The target is a bacterial ester cyclase: MTKRTQLEHIARRWISLWCSPTDWKLFDQLHADHFEDCSSAGRPGTKEGFASGLREMLWAFPDLTTTVEDLVIDEQQSRVSVRWRAQGLNKHSFLGNEATHKESIITGIEIIDIIDDKIVKRWGEWDVSLCFNN

The starting binder is a nanobody: QVQLQESGGGLVQAGGSLRLSCAASGTITGIGVDGWYRQAPGKQREWVAGINSGGNTAYADFVKGRFTISRDNAKNTVFLQMNSLKPEDTAVYYCNRREVDSYGEPIPWGKGTQVTVSS

Predicted starting complex, target first:
């Protein structure tokens, strides 16, 4: 398996965590103990804080599914950028907004740094306009 | 193209059981989640249960331990065991699969299988 293929495999398995049901063993395996969430939006930037954010999203969208739309891979820096699209029915409050009870679409871009097959750092920006723009 | 066919529905009295099956034709590749959904007349289709590639399962709150999703990977078949059925479970039941690498069109919904629970 090439380094490029290894990085791609890690990124795709990572995005699969944003699908209901989530594999929490895989969550623990993919993130380093010293994982840093650089886009934590006020949560602790730790692995546990990141897990809490994922639990909130899964609660808000019990049927959540997320797909990889594109990948950009920097083999030399072991860095992957992922463009993704998530969808689900918004059944509970999310990011301070009341549940809409409608099918929602959320898109975003993640950048992750990978060392020894573990994600050590994450940066992300999300577009929630299609979720809450009624 | 993957096609899905649901079976196993029928008429059953409250408290009874049914086992639904979802057969997939075509090639399934990549990481994904198989799910069961239901739609009663005049209502939105709602998620019932899901099973991922690792065998982890999740259920909608209304299931309350009464249903079990499972998968036979060798036969590309997903099942929903429904026990302690209530009249409120009356609906057309559908399966569907969501793949992480979905650059193509979504997998089309099948015709579903009718479940009718009499009191």
């Amino acid at each position: 398996m090439t380094k490029r293929t290894q990085l791609e495999h890690i990124a795709r398995r990572w995005i699969s965590l944003w699908c209901s049901p989530t594999d929490w063993k895989l969550f623990d395996q993919l993130h380093a103990d010293h994982f840093e969430d650089c886009s934590s939006a006020g949560r602790p930037g730790t692995k546990e804080g990141f897990a809490s954010g994922l639990r909130e999203m899964l609660w808000a969208f019990p049927d959540l599914t997320t797909t990889v739309e594109d990948l950009v891979i920097d083999e030399q820096q072991s860095r992957v950028s992922v463009r993704w699209r998530a969808q689900g029915l918004n059944k509970h409050s999310f990011l301070g907004n009341e549940a809409t009870h409608k099918e929602s679409i959320i898109t975003g871009i993640e950048i992750i740094d990978i060392i020894d097959d573990k994600i050590v750092k994450r940066w992300g920006e999300w577009d929630v306009s299609l979720c809450f723009n009624n | 193209q993957v096609q899905l066919q649901e079976s196993g529905g029928g008429l059953v009295q409250a408290g009874g059981s049914l086992r639904l099956s979802c057969a997939a034709s075509g090639t399934i590749t990549g990481i994904g989640v198989d799910g069961w959904y239901r739609q009663a007349p005049g209502k939105q289709r709602e998620w019932v249960a899901g099973i991922n590639s690792g065998g982890n399962t999740a259920y909608a709150d209304f299931v309350k331990g009464r249903f079990t999703i499972s998968r036979d990977n060798a036969k590309n078949t997903v099942f929903l065991q429904m026990n302690s059925l209530k009249p409120e479970d009356t609906a057309v039941y559908y399966c569907n699969r969501r793949e992480v690498d979905s650059y193509g069109e979504p997998i089309p919904w099948g015709k579903g299988t009718q479940v009718t629970v009499s009191s």

Every structure and binding outcome here is a computed prediction, with no laboratory measurement behind it.

The first step, Arg98Asn+Ser102Met+Tyr103Phe in the binder's CDR3, merits a look because it is predicted to impair binding severely. Beforehand, Arg98 rests against target Thr65, Ser102 grazes target Thr67 and Val68, and Tyr103 brushes target Arg12 and Glu69 to Leu71. The variant cannot be placed reliably on the target, so its contacts are unknown and no single mutation can be blamed. The starting design remains the incumbent, the best so far.

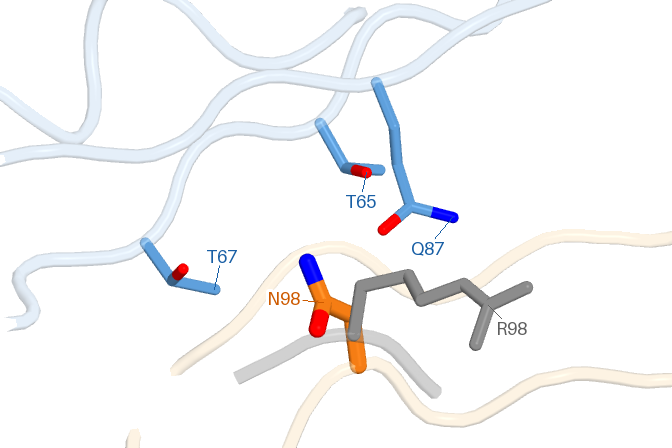
Arg98Asn is overlaid on the earlier pose near target Thr65, Thr67 and Gln87, with the old side chain gray, the new one orange and target residues blue. Here and below, any dashes link polar atoms that lie close in one sampled model; the discussion ignores those that don't recur across predictions.

For predicted binding, Ser102Ala+Glu105Pro is highly beneficial. Where Ser102 only skimmed a target strand, Ala102 makes a backbone-to-backbone hydrogen bond with its Val68, and binder Val100 gains packing against target Arg12 and Ile15. Position 105 has no lasting contact before or after. Proline restricts the backbone and may help shape CDR3 to lie along the strand, but the credit cannot be divided. Both mutations carry forward.

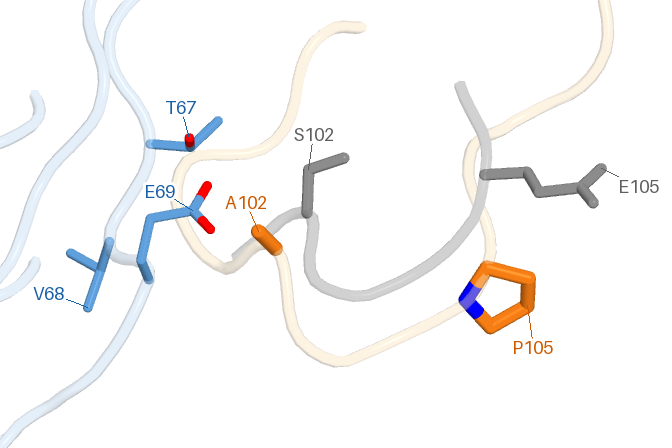
Ser102Ala+Glu105Pro is shown with target Thr67, Val68 and Glu69.

Provided Gly104Ile is present, the binder's hold is expected to tighten. Neither residue at this CDR3 position keeps in contact with the target, yet binder Ala102 now packs against target Glu69. The effect seems indirect: replacing a flexible glycine may steady the loop beside the strand. Ile104 joins the incumbent.

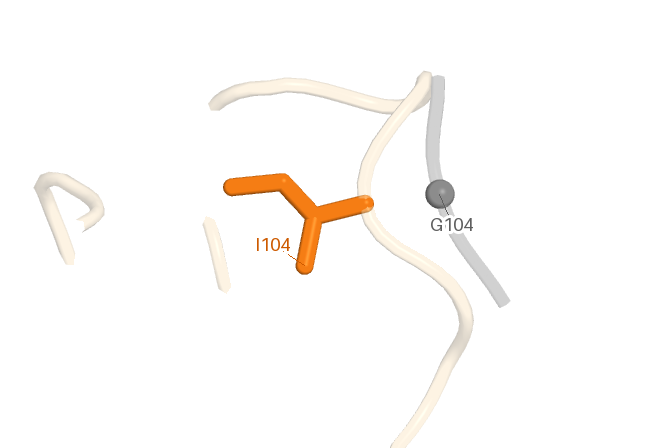
Gly104Ile is shown, with no target residue near enough to draw.

With Ile51Val+Ala58Thr introduced in CDR2, the modelled affinity falls. Position 51 just grazes target Pro21 either way. Ala58 sits against that proline, and the larger Thr58 also reaches target Ser20. A branched, polar side chain may suit this spot less well than a methyl group, although trimming Ile51 could also matter. Neither mutation is kept.

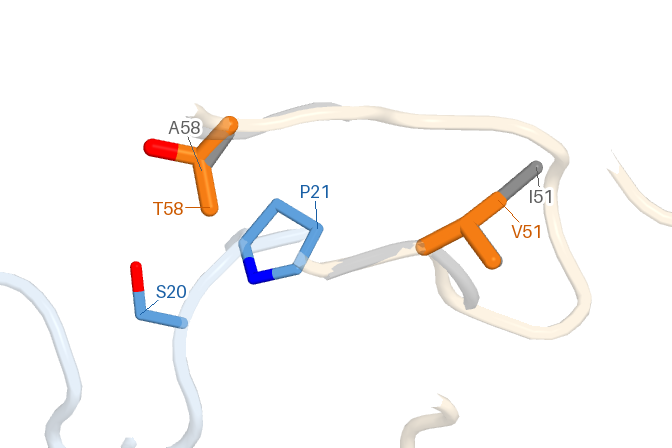
Ile51Val+Ala58Thr appears beside target Ser20 and Pro21.

In silico, Thr29Ser+Ser53Asp+Ala102Pro should lower affinity sharply. Binder positions 29 and 53 have no stable contact in either design. Pro102 leans on target Val68 but loses alanine's backbone hydrogen bond to it, along with the packing against target Glu69. Proline has no amide hydrogen to donate, which makes broken strand pairing the likely cause. The incumbent stands.

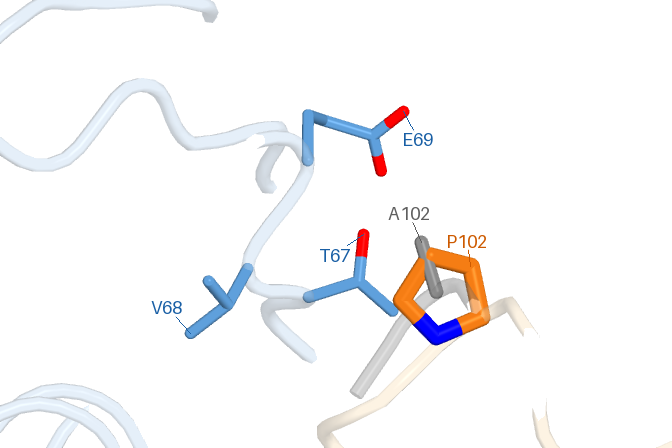
Ala102Pro is shown with target Thr67, Val68 and Glu69.

Ile31Gln+Gly50Val+Val100Ile deserves attention because it greatly impairs computed binding. In the incumbent, CDR1's Ile31 lies against Arg12 and Arg13 of the target helix, Val100 packs against the same helix, and CDR2's Gly50 skims target Pro21. No trustworthy pose emerges for the variant. A polar residue at 31 or added bulk at 50 could be responsible, but this step cannot separate the mutations, and all are dropped.

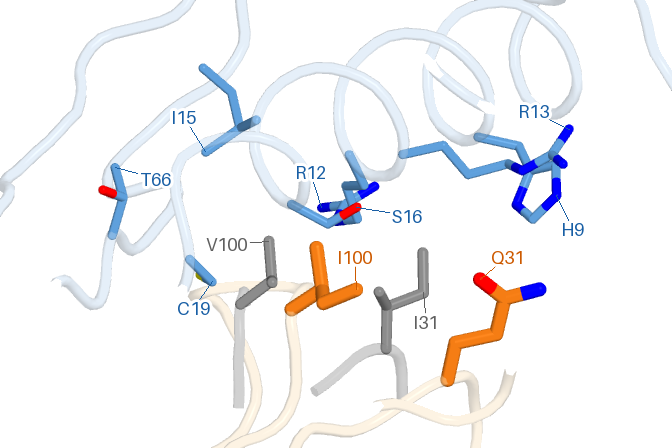
Ile31Gln+Val100Ile is overlaid on the earlier pose near target Arg12, Arg13, Ile15 and Ser16.

As far as predicted binding goes, Ser53Asp+Glu99Ser is neutral. Position 53 in CDR2 stays off the interface, and position 99 in CDR3 only brushes target Thr67 with either side chain. The incumbent is unchanged, but the result suggests that Asp53 is not what harms the earlier Pro102 variant.

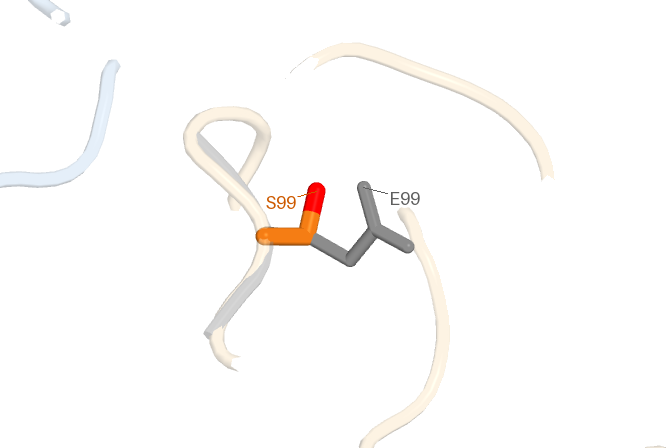
Glu99Ser is shown, with no target residue close enough to include.

Once Gly50Leu is present, the binder's hold is predicted to loosen greatly. Glycine scarcely meets target Pro21, whereas leucine presses against both Ser20 and Pro21 in that loop. More contact need not mean a better fit: a branched, nonpolar side chain may crowd the loop while offering nothing to its polar backbone. Gly50 stays.

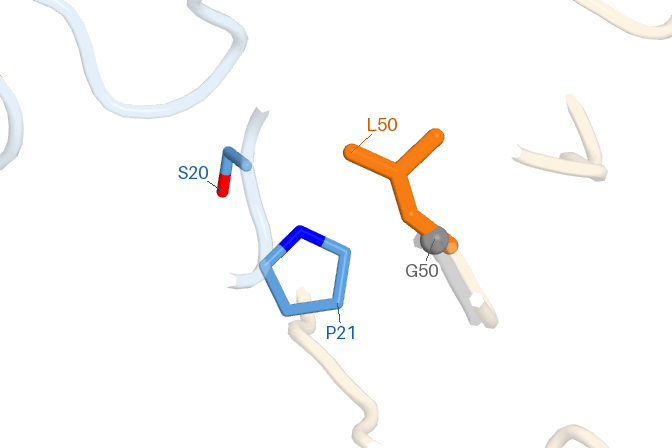
Gly50Leu appears beside target Ser20 and Pro21.

With Val100Ile introduced alone, the computed affinity holds steady. Ile100 retains the backbone hydrogen bond with target Val68 and the packing against target Ile15 and Ser16, giving up only the contact with target Arg12. The site seems to accept either beta-branched hydrophobic residue, which points toward Ile31Gln or Gly50Val in the earlier triple mutant. The incumbent keeps Val100.

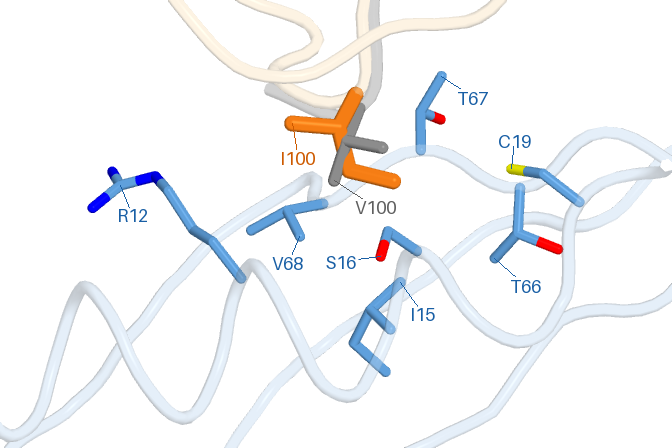
Val100Ile is shown among target Arg12, Ile15, Ser16 and Val68.

By computation, Ser53Asp+Arg98Lys+Tyr103Lys should raise affinity. Lys98 rests against target Thr65 as arginine did, and Asp53 makes no lasting contact. Lys103 gives up tyrosine's faint touch on target Glu69 and Asp70, while binder Asn56 loses its packing against target Asp23. These contacts do not explain the gain, though a positive charge near the acidic Glu69 and Asp70 might help at a distance. All three mutations enter the incumbent.

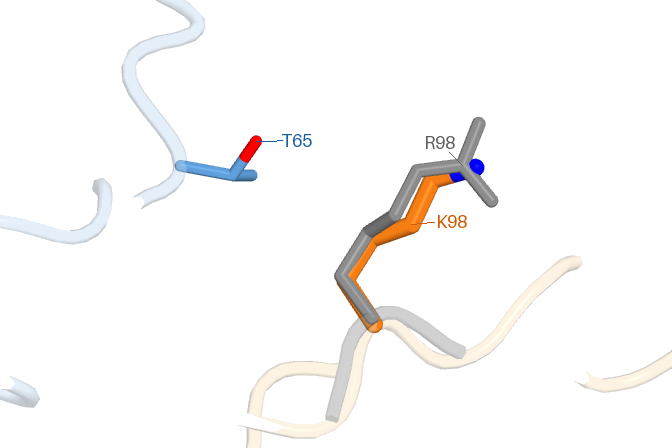
Arg98Lys is shown next to target Thr65.

Ile31Glu+Asn56Met+Val100Leu is worth examining because it is expected to impair binding badly. Glu31 loses isoleucine's packing against target Arg12 and Arg13, despite its complementary charge. Leu100 keeps the backbone bond to target Val68 but trades target Arg12 and Ile15 for Cys19, and Met56 adds contact with target Asp23. Elsewhere, binder Val33 leaves target Cys19, binder Asn52 loses its hydrogen bond to target Pro21, and binder Asp101 stops packing against target Arg12. The disturbance reaches every CDR, and the variant is discarded.

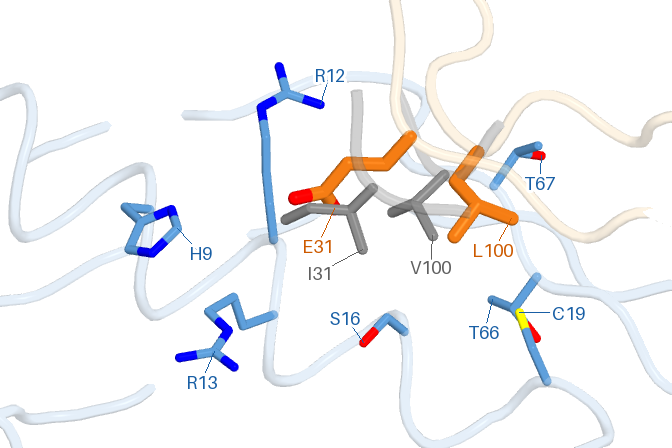
Ile31Glu+Val100Leu is shown with target Arg12, Arg13, Ser16 and Cys19.

For modelled binding, Ile31Gln+Ala58Val+Lys98Ser is strongly detrimental. Each replaced residue has a packing role: Ile31 against target Arg12 and Arg13, Ala58 against target Pro21, and Lys98 against target Thr65. The variant has no dependable pose, so the loss cannot be traced, though it echoes earlier steps that made position 31 polar, enlarged 58 or shortened 98. Nothing carries forward.

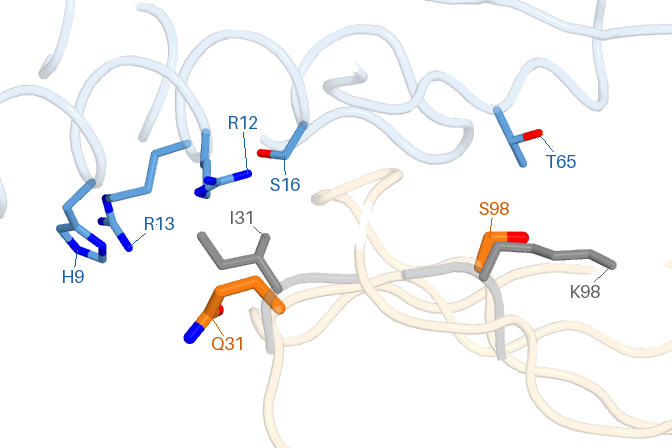
Ile31Gln+Lys98Ser is overlaid on the earlier pose near target Arg12, Arg13 and Thr65.

If Asn52Thr+Asn56Gln is present, the binder's predicted grip loosens. In CDR2, Asn52 both packs against target Pro21 and hydrogen-bonds to its backbone, while Thr52 keeps only the packing. Position 56 shifts from target Pro21 to Asp23. Threonine's hydroxyl may lack the reach of asparagine's amide, though either mutation could contribute. Both asparagines stay.

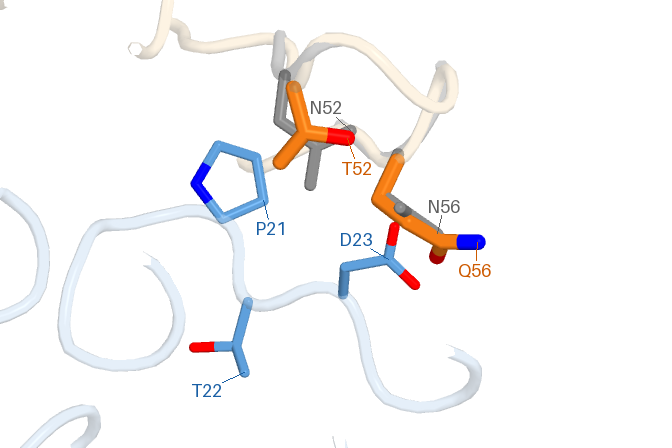
Asn52Thr+Asn56Gln appears with target Pro21, Thr22 and Asp23.

With Thr57Gly introduced, the expected affinity stays about level. This CDR2 position only grazes target Pro21 with or without a side chain. Neighbouring binder Asn56 loses its packing against that proline at no clear cost, suggesting that this contact is dispensable. The incumbent retains Thr57.

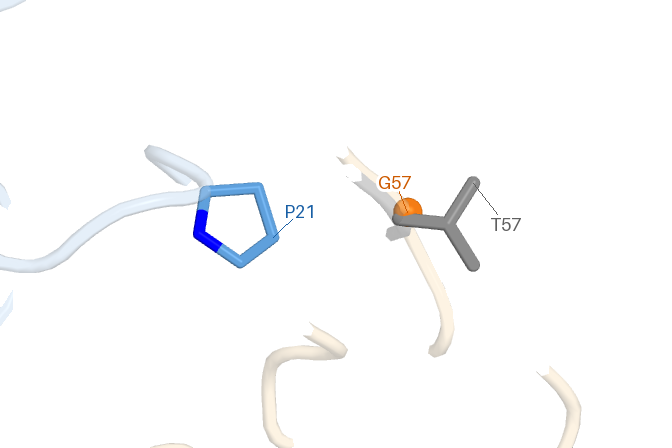
Thr57Gly is shown near target Pro21.

In silico, Val33Ala+Gly50Arg should leave affinity essentially unaltered. Shortening Val33 in CDR1 removes its contact with target Cys19. Arg50, however, packs against target Pro21 and hydrogen-bonds to the backbone of target Ser20, Asp63 and Leu64, and binder Asn56 regains target Asp23. Gains and losses may cancel. Size alone evidently does not rule out a residue at position 50, since arginine, unlike leucine, can pair with the surrounding backbone. The incumbent is unchanged.

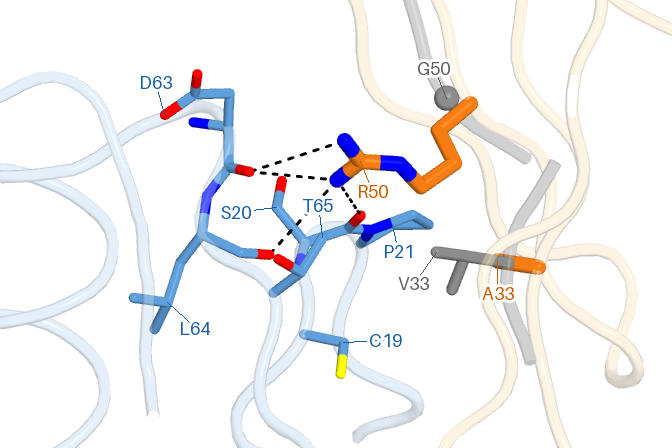
Val33Ala+Gly50Arg is shown with target Cys19, Ser20, Pro21, Asp63 and Leu64.

Ile31Arg+Thr57Leu+Asp101Glu repays a look because it is predicted to weaken binding drastically. In the incumbent, Ile31 packs against target Arg12 and Arg13, Asp101 forms a salt bridge with that same Arg12, and Thr57 skims target Pro21. The variant finds no convincing placement. Arg31 might be repelled by the target arginines, and the longer Glu101 might misalign the salt bridge, but neither idea is tested alone. The mutations are dropped.

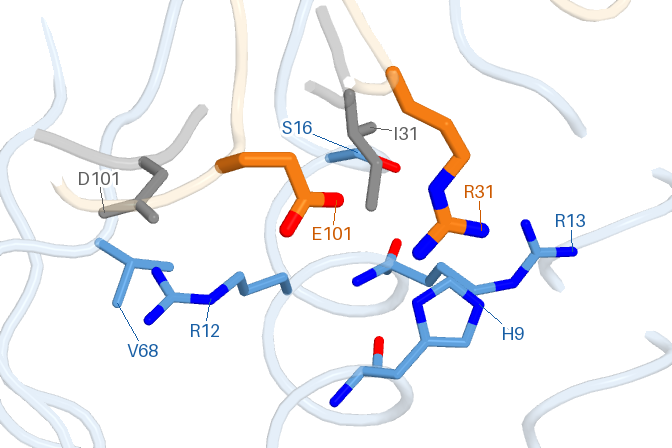
Ile31Arg+Asp101Glu is overlaid on the earlier pose near target Arg12, Arg13 and Val68.

For computed binding, Ile51Tyr+Asp101Ala is detrimental. Ala101 merely brushes target Arg12 and Val68, losing aspartate's salt bridge and packing with the arginine. Tyr51, like isoleucine, hardly meets target Pro21. The missing charge pair is the most direct explanation, although a bulky tyrosine could also disturb CDR2. The incumbent stands.

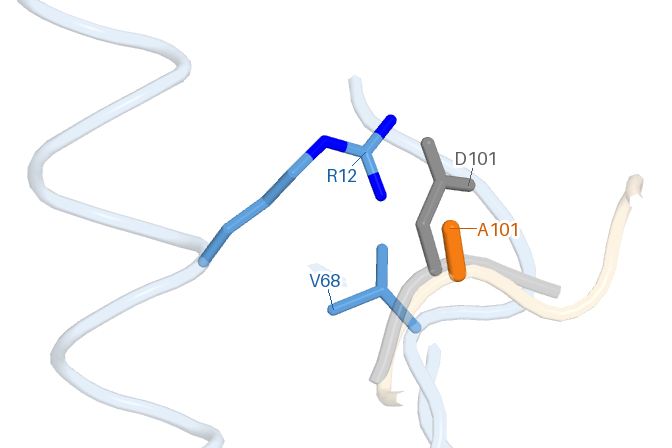
Asp101Ala is shown with target Arg12 and Val68.

The best design overall carries Ser53Asp+Arg98Lys+Ser102Ala+Tyr103Lys+Gly104Ile+Glu105Pro. Its interface is modelled with confidence, and it is predicted to bind far better than the starting nanobody.

Its sequence is: QVQLQESGGGLVQAGGSLRLSCAASGTITGIGVDGWYRQAPGKQREWVAGINDGGNTAYADFVKGRFTISRDNAKNTVFLQMNSLKPEDTAVYYCNRKEVDAKIPPIPWGKGTQVTVSS

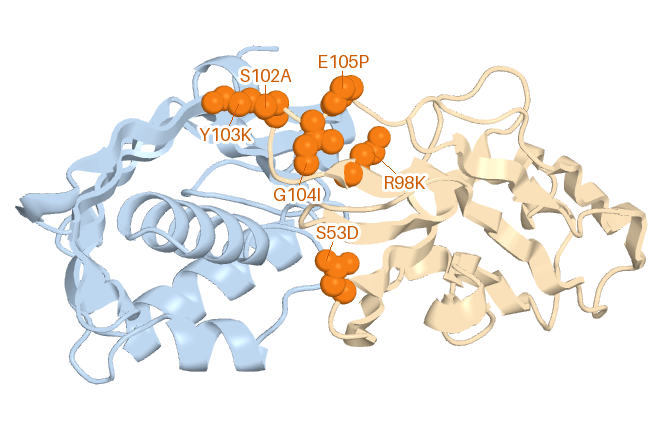
The whole final complex is shown with the target pale blue, the binder pale orange and the side chains that differ from the start as orange spheres.

Against this target, the predictions favor a CDR3 whose backbone pairs with target Val68 through binder positions 100 and 102. Valine or isoleucine suits 100, where it also packs against the target helix, and alanine suits 102. Aspartate at 101 supplies the salt bridge to target Arg12, and a long lysine or arginine at 98 covers target Thr65. Residues outside the interface count too: isoleucine at 104 improves predicted binding by itself, while Pro105, Lys103 and Asp53 belong to favorable combinations.

In the rest of the binder, the predictions favor hydrophobic Ile31 against target Arg12 and Arg13, and hydrogen-bonding Asn52 and small Ala58 at target Pro21. Binder Val33 meets target Cys19, and framework Trp47, never varied, rests on target Pro62 and Asp63. Glycine suits binder position 50, with arginine tolerated alongside Val33Ala.

The clearest thing to avoid is leucine at binder position 50. Proline at 102, polar or charged residues at 31, short polar residues at 98, branched residues at 58 and replacements for Ile51, Asn52 or Asp101 also appear only in designs predicted to bind worse, though always in company with other mutations.